Substitutions in a minibinder for an MmcQ/YjbR family protein

The target is an MmcQ/YjbR family DNA-binding protein from Rhizobiaceae.

Target sequence: MRTEDLEKRALGLPGAVESAHFGKRDFRVGNRIFMSLPEAGRAVVKFTPDQQKLFLETEPGVCAAVPGGWGLKGWTSVYFADADEDIIGHVMDTAWRNVAPKTLIKTTAGD

Starting binder, 65 residues: GPTYEEVERLFDRFYEENPDLEDEIDDIAYAFISNEDDPENEEIYARAKRELEELYARRQAERAQ

Computed backbone of the complex, before any changes:
Amino acid sequence: MRTEDLEKRALGLPGAVESAHFGKRDFRVGNRIFMSLPEAGRAVVKFTPDQQKLFLETEPGVCAAVPGGWGLKGWTSVYFADADEDIIGHVMDTAWRNVAPKTLIKTTAGD
Amino acid sequence: GPTYEEVERLFDRFYEENPDLEDEIDDIAYAFISNEDDPENEEIYARAKRELEELYARRQAERAQ
Repeated sequence: MRTEDLEKRALGLPGAVESAHFGKRDFRVGNRIFMSLPEAGRAVVKFTPDQQKLFLETEPGVCAAVPGGWGLKGWTSVYFADADEDIIGHVMDTAWRNVAPKTLIKTTAGD
Repeated sequence: GPTYEEVERLFDRFYEENPDLEDEIDDIAYAFISNEDDPENEEIYARAKRELEELYARRQAERAQ
């Protein structure tokens, strides 16, 4: 999956916008970050610990816990370059739902 | 400037002391986590510390009102 495809998919989520912080690109909804792009081929999201556990078990070639205490809190690296687009879509949807305004979540529940 | 470990401990303390600010702290953490091996790491660590301190100062000003 190319970075451009990642961008298009992230910006397709309701209310999503692109921004930057400390010179690194991020994607936001309701002025909260749901995914960052620190480097080519690797994104970062924050999952709950339970969400992270599931993704690490089912997608170990795509998702990895950020090292140390960050990983224990649910921070997760997402290696999207060689990943299936449907898997990356699920990762983004999960991360987006964690911070999105409740109204926007209800609009997407019919999917 | 501050080390990665010093700033990491500061994040841990802020999360523990300010559970109602988790989302605001997360926005700063996204930038900090992403830059562990970046050649500009010292500047990034100092900026993350400053943003956390600014967030703390705003909270303290709110409590004084």

All structures and outcomes here are computed, and none has been measured in an experiment.

When D23→G is introduced into the starting binder, our first reference, predicted binding is essentially unchanged. The aspartate, in the binder's second helix, rests against target R32, while glycine only grazes it. Elsewhere, binder D37 gains a salt bridge to target R42 but also comes near the like-charged target E39. The aspartate appears dispensable, and the reference stays as it is.

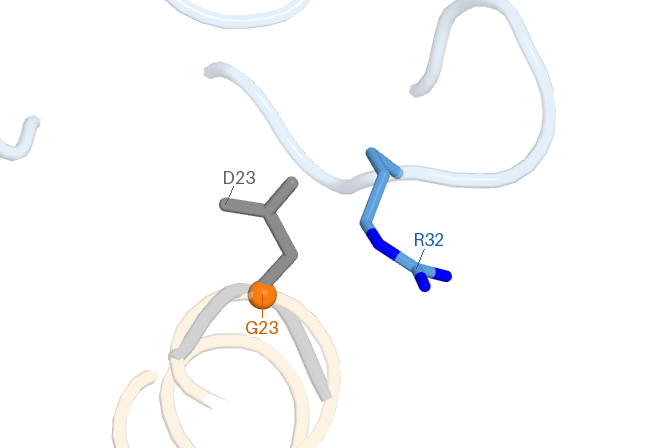
D23→G beside target R32, with the old side chain in gray, the new one in orange and the target's residues in blue. Here and below, any dashes link polar atoms that lie close in one sampled model; the text goes by what most predictions agree on, which may be fewer bonds.

The predicted consequence of D23→G + A31→G + S34→A + R47→L is stronger binding. In the second helix, G31 keeps little of alanine's contact with target H21 and F22. A34 gives up serine's hydrogen bond to target S36, stays against target P38 and adds contact with target K24. In the third helix, leucine replaces arginine against target F22, a reasonable nonpolar partner for that ring. Binder N35 also gains a hydrogen bond to the F22 backbone. The smaller side chains may let the helix settle closer, though no single substitution can take the credit. This mutant becomes the reference.

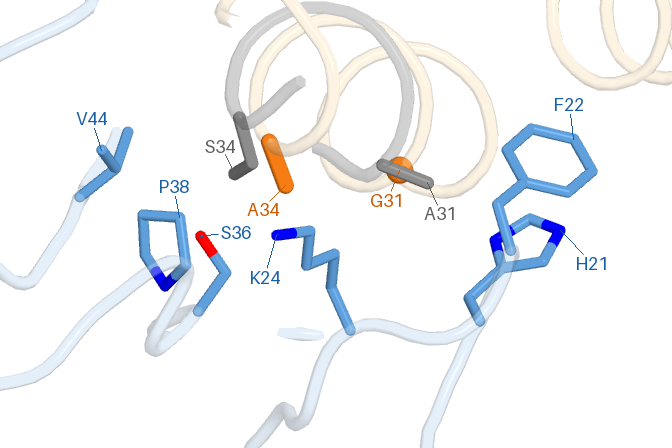
S34→A and A31→G with target H21, F22, K24, S36, P38 and V44.

Y30→A probably binds far more loosely than the reference. From the second helix, the tyrosine lies against target I33, M35, S36, V44, V45 and W75, and hydrogen bonds to the backbone of target F34 and K46. Alanine can neither fill that space nor make those side-chain bonds, and the model finds no convincing way to dock the mutant.

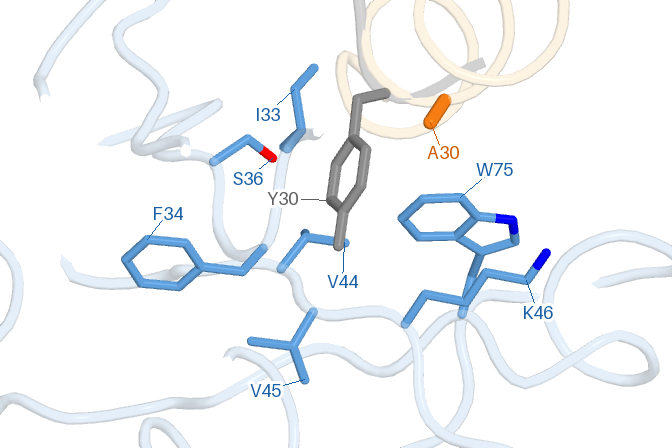
Y30→A with target I33, F34, S36, V44, V45, K46 and W75.

For E8→Q + Y15→F + G23→K + A29→L, the model expects binding to fall. In the first helix, Q8 still touches target W70 but lacks glutamate's hydrogen bond to it, and position 15 moves from target K73 to W70. In the second, K23 reaches target V99, and L29 takes alanine's place against target W70 and W75. Binder F32 loses its contact with W70. The larger leucine may crowd the tryptophans, although the missing hydrogen bond could also matter.

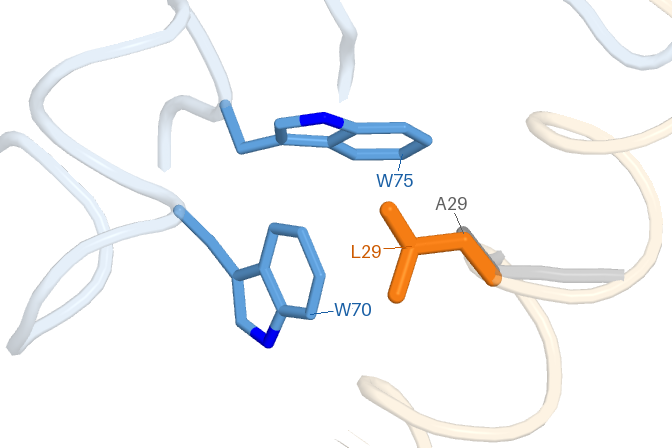
A29→L with target W70 and W75.

The predicted affinity of G23→K + E24→Q + D26→E + A29→Y drops sharply. All four positions lie in the second helix, and the mutant has no reliable docked structure, so only the old contacts can guide us. Glutamine removes the charge that binder E24 pairs with target R32. Glutamate lengthens the side chain that bridges from position 26 to target K46, and tyrosine puts a large ring where alanine meets target W70 and W75. Lost charge pairing and crowding are both plausible causes.

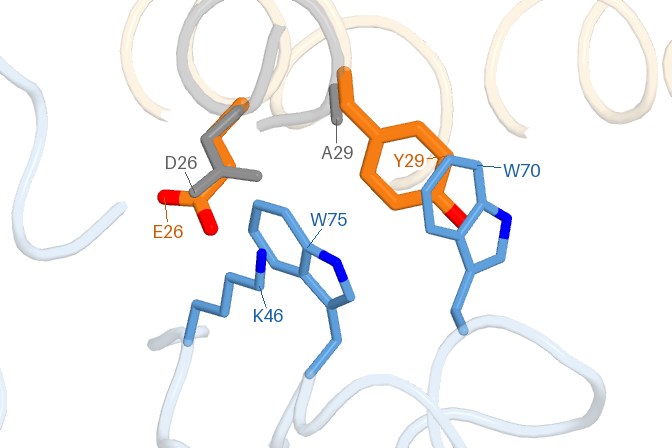
D26→E and A29→Y, laid onto the reference's pose, with target K46, W70 and W75.

Y15→A is predicted to bind about as strongly as the reference. The tyrosine, in the first helix, leans on target K73, whereas alanine makes no lasting contact with the target. That ring evidently adds little to the modelled interface. With nothing gained, the reference keeps Y15.

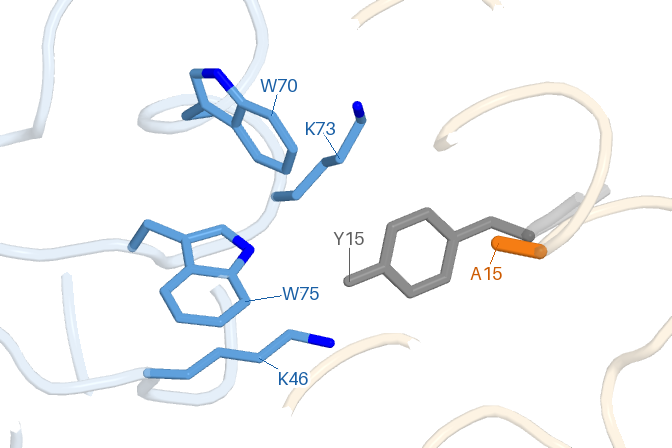
Y15→A with target K46, W70, K73 and W75.

With Y15→F + D27→P + I28→V + F32→L in the reference, predicted binding is greatly weakened. No dependable bound arrangement emerges. Binder D27 normally forms a salt bridge with target R32 and hydrogen bonds to target H21 and the backbone of target I33. Proline removes the carboxylate and tends to disrupt a helix, making it a natural suspect. However, the mutant also shrinks binder I28 and F32, which meet target F22 and W70 respectively, so the cause is not isolated.

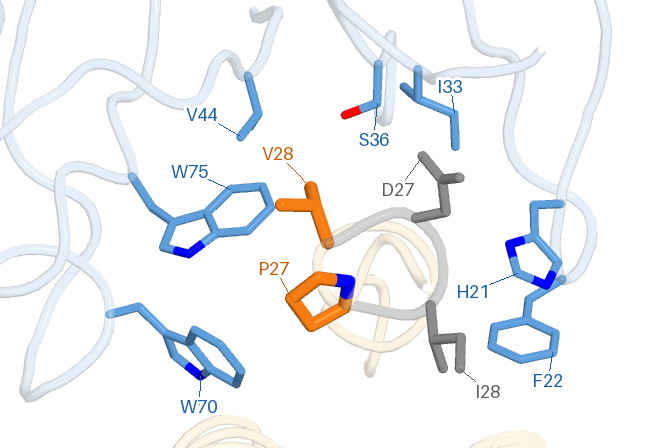
D27→P and I28→V, laid onto the reference's pose, with target H21, F22, I33, S36, V44, W70 and W75.

Y15→A + D26→W + I28→D + A34→S results in much weaker predicted binding. The model again cannot place the binder with confidence. Tryptophan replaces the compact acid that pairs with target K46, aspartate puts a charge where isoleucine meets target F22, and serine returns to the spot beside target K24 and P38. Since Y15→A is tolerated alone and the starting binder docks with S34, the substitutions at 26 and 28 are the likelier culprits.

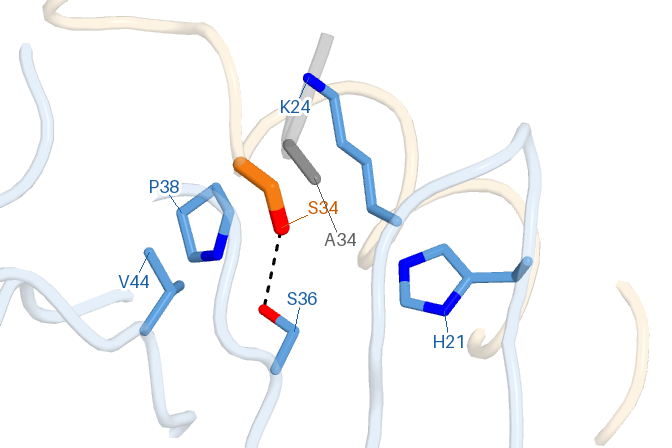
A34→S with target H21, K24, S36, P38 and V44.

Y30→H is probably a far looser binder than the reference. Histidine keeps an aromatic ring and can form hydrogen bonds, yet the mutant has no credible docked position. Its shorter, more polar side chain presumably cannot both fill the space among target I33, M35, V44 and W75 and reach the target backbone as tyrosine does.

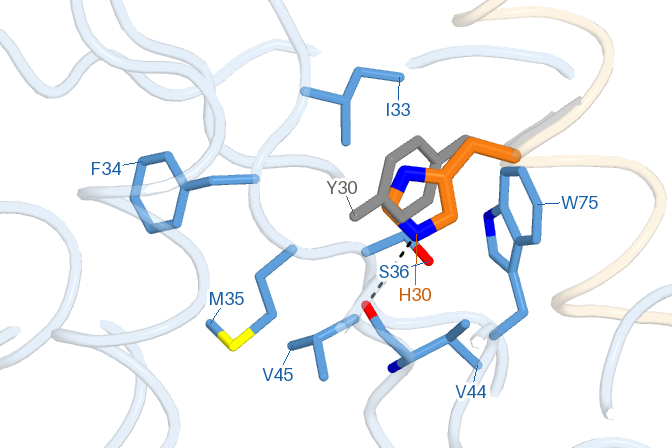
Y30→H with target I33, F34, M35, S36, V44, V45 and W75.

With F11→Y, binding is expected to fall. Both rings sit against target W70 from the first helix, and the only contact lost is elsewhere, where binder E24 no longer nestles against target R32. The added hydroxyl may be awkward in this nonpolar setting, but the contacts offer no clear explanation.

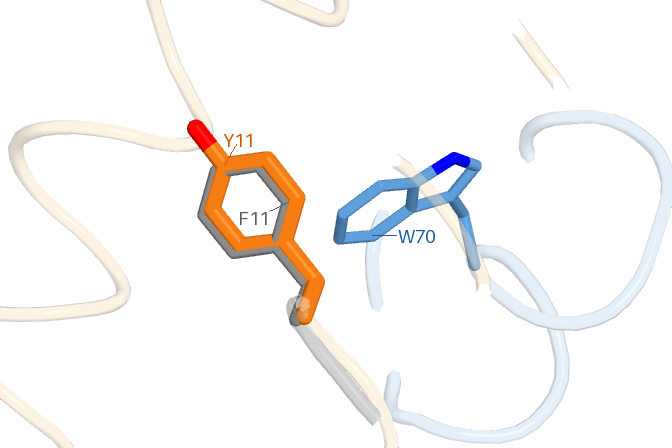
F11→Y beside target W70.

The Y45→I mutant's computed affinity for the target increases. Neither residue at this position in the third helix makes a persistent contact with the target, and binder Y4 actually loses its hydrogen bond to target W70. The contacts do not account for the gain, which might come from how the binder's own helices fit together. Y45→I is carried forward into the reference.

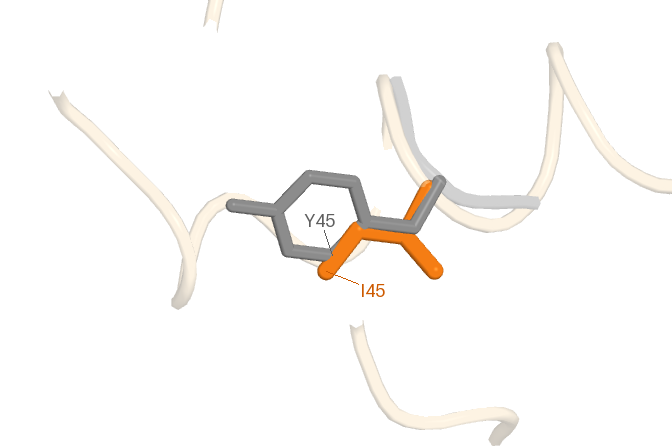
Y45→I, with no target residue close enough to be drawn.

F11→Y + I28→A + L47→I + A48→K is predicted to bind much more weakly than the reference. The binder shifts on the target. Y11 leaves target W70 and A28 leaves target F22, while I47 and, faintly, K48 meet W70 instead of F22. Binder E8 and D27 lose their hydrogen bonds to target W70 and H21, respectively. F11→Y is already unfavorable alone, and changing three of the residues around F22 probably undoes the cluster that holds the binder in register.

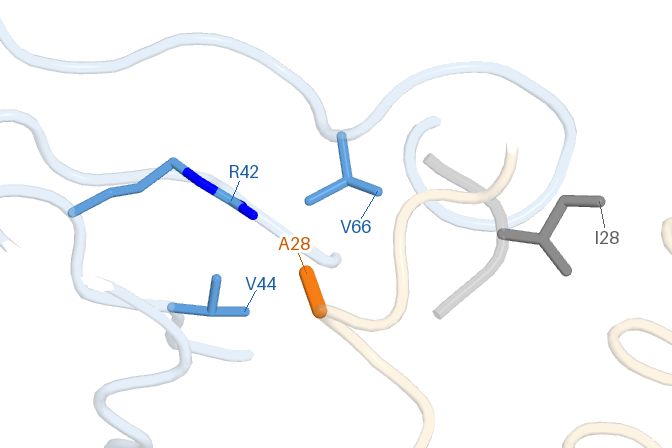
I28→A, with the old binder laid onto the new pose, and target R42, V44 and V66.

When Y30→A is introduced into the present reference, which carries I45, predicted binding is severely weakened. The tyrosine here touches target F34 as well as its earlier neighbors, and still hydrogen bonds to the backbone of target F34 and K46. Without it, the model once more settles on no trustworthy complex. The gain in the third helix does not make up for this side chain.

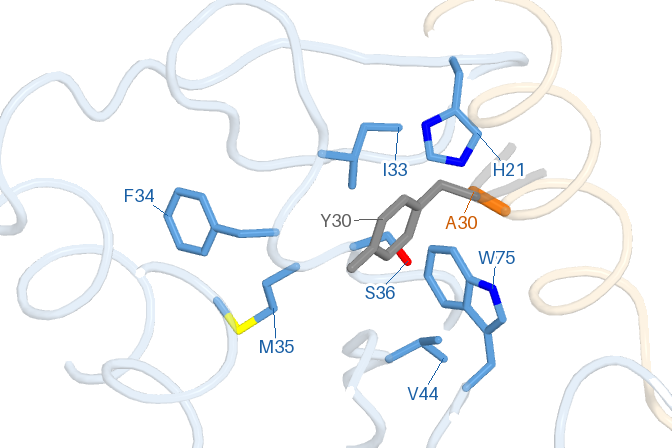
Y30→A with target H21, I33, F34, M35, S36, V44 and W75.

The modelled consequence of I28→L + F32→I + I33→V + D37→P is a large loss of binding. L28 leaves target F22 and only brushes target H21. Binder I32 and V33 keep their tryptophan contacts, and V33 and the loop residue P37 now reach target V66, with P37 also meeting target P67. Meanwhile, binder N35 loses its hydrogen bond to the F22 backbone, A34 parts from target K24, and E8 switches its hydrogen bond from target W70 to the backbone of target G69. The new contacts seem a poor trade for the grip around F22.

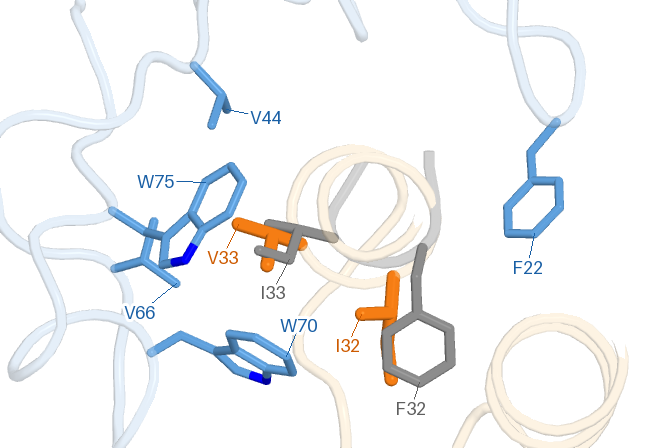
I33→V and F32→I with target F22, V44, V66, W70 and W75.

R9→E is probably indistinguishable from the reference in binding. Position 9 is in the first helix, and neither arginine nor glutamate engages the target consistently. Reversing a charge that has no partner across the interface appears to matter little, and R9 stays.

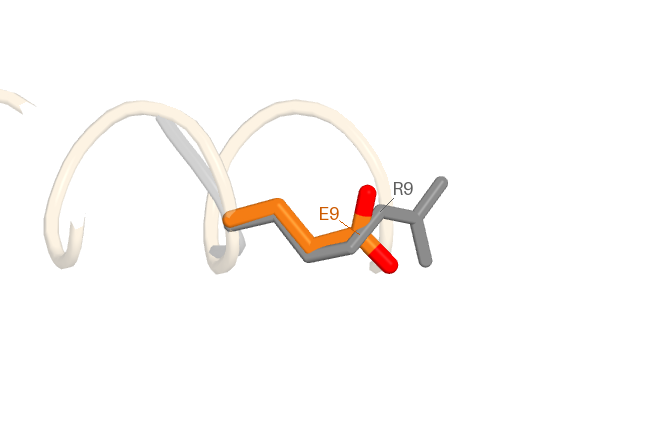
R9→E, with no target residue near enough to be shown.

For D12→T + E22→R + A29→Q + A48→G, the model expects binding to fall steeply. T12 reduces a salt bridge with target K73 to a hydrogen bond, and R22 abandons the salt bridge with target K46. Q29 keeps contact with target W70 and W75 but brings a polar amide to them. G48 hardly reaches target F22, which exchanges binder I28 for binder F32 as a neighbor. Losing the acidic partners of both lysines is a plausible part of the cost.

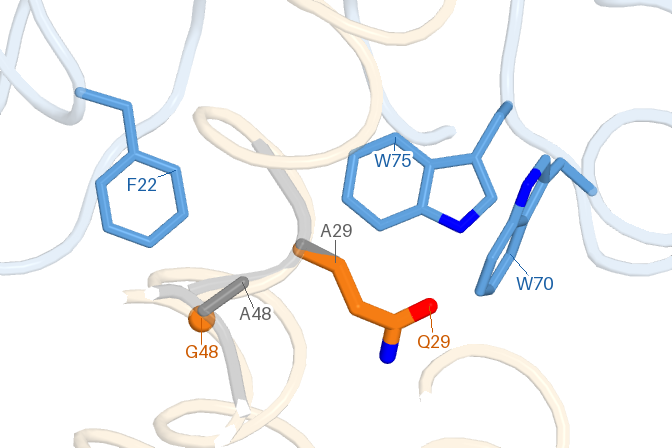
A29→Q and A48→G with target F22, W70 and W75.

The predicted affinity of Y15→K + D27→Q + I44→L + A48→D decreases greatly. K15 puts a positive charge near target K46. Q27 keeps the hydrogen bond to the backbone of target I33, but loses the salt bridge to target R32 and the hydrogen bond to target H21. In the third helix, L44 stays against target F22, while the charged D48 makes only glancing contact and binder I28 loses touch with that ring. Poorer charge matching and a disturbed nonpolar cluster may both contribute.

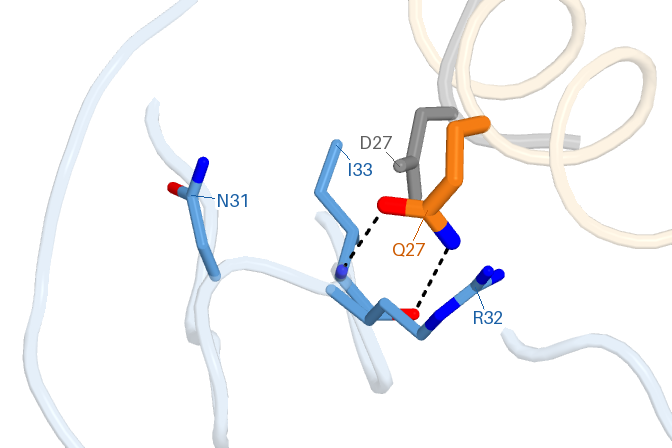
D27→Q with target N31, R32 and I33.

N41→M is predicted to bind more weakly than the reference. This position lies in the loop before the third helix, and neither side chain holds a contact with the target. Binder D38 even gains a salt bridge to target K24, so the contacts leave the loss unexplained. Asparagine may simply suit the loop's shape better.

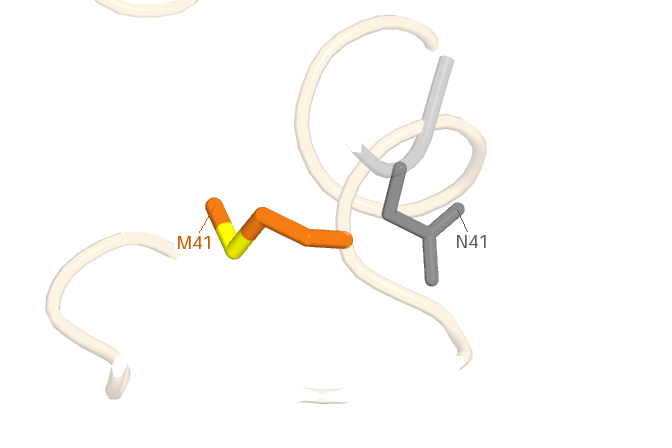
N41→M, with no target residue within drawing distance.

The best design overall carries D23→G + A31→G + S34→A + Y45→I + R47→L. It is predicted to bind far better than the starting binder, and its interface is modelled with confidence.

Final binder: GPTYEEVERLFDRFYEENPDLEGEIDDIAYGFIANEDDPENEEIIALAKRELEELYARRQAERAQ

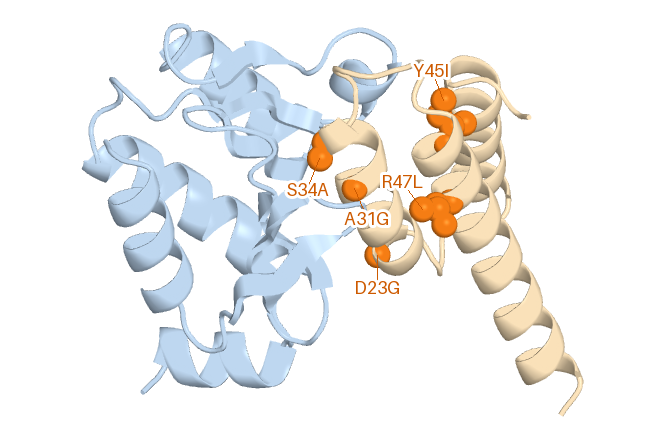
The final complex, with the target in pale blue, the binder in pale orange and the side chains that differ from the start as orange spheres.

The predictions favor a binder anchored by tyrosine at position 30, filling the space among the target's strands and hydrogen bonding to their backbone. Neither alanine nor histidine stands in for it. Around that anchor, they favor nonpolar side chains for the target's aromatic rings: binder F11, A29, F32 and I33 at W70, with A29 and I33 also at W75, and binder I28, I44, L47 and A48 at F22. Small residues at 31 and 34 accompany the better designs.

The favored polar contacts are mostly acidic. Binder D12 pairs with target K73, E22 and D26 with target K46, and E24 and D27 with target R32. Binder E8, N35 and E51 add hydrogen bonds to target W70, the F22 backbone and H21, respectively.

The modelled results argue against tyrosine at 11 and methionine at 41. They also discourage larger residues at 29, charges at 28 or 48, proline at 27 and removal of the salt-bridging acids, though that evidence comes from combined substitutions. Positions 9, 15 and 23 each tolerate the single substitution tried, while the preference for isoleucine at 45 shows that a residue can affect predicted binding without touching the target.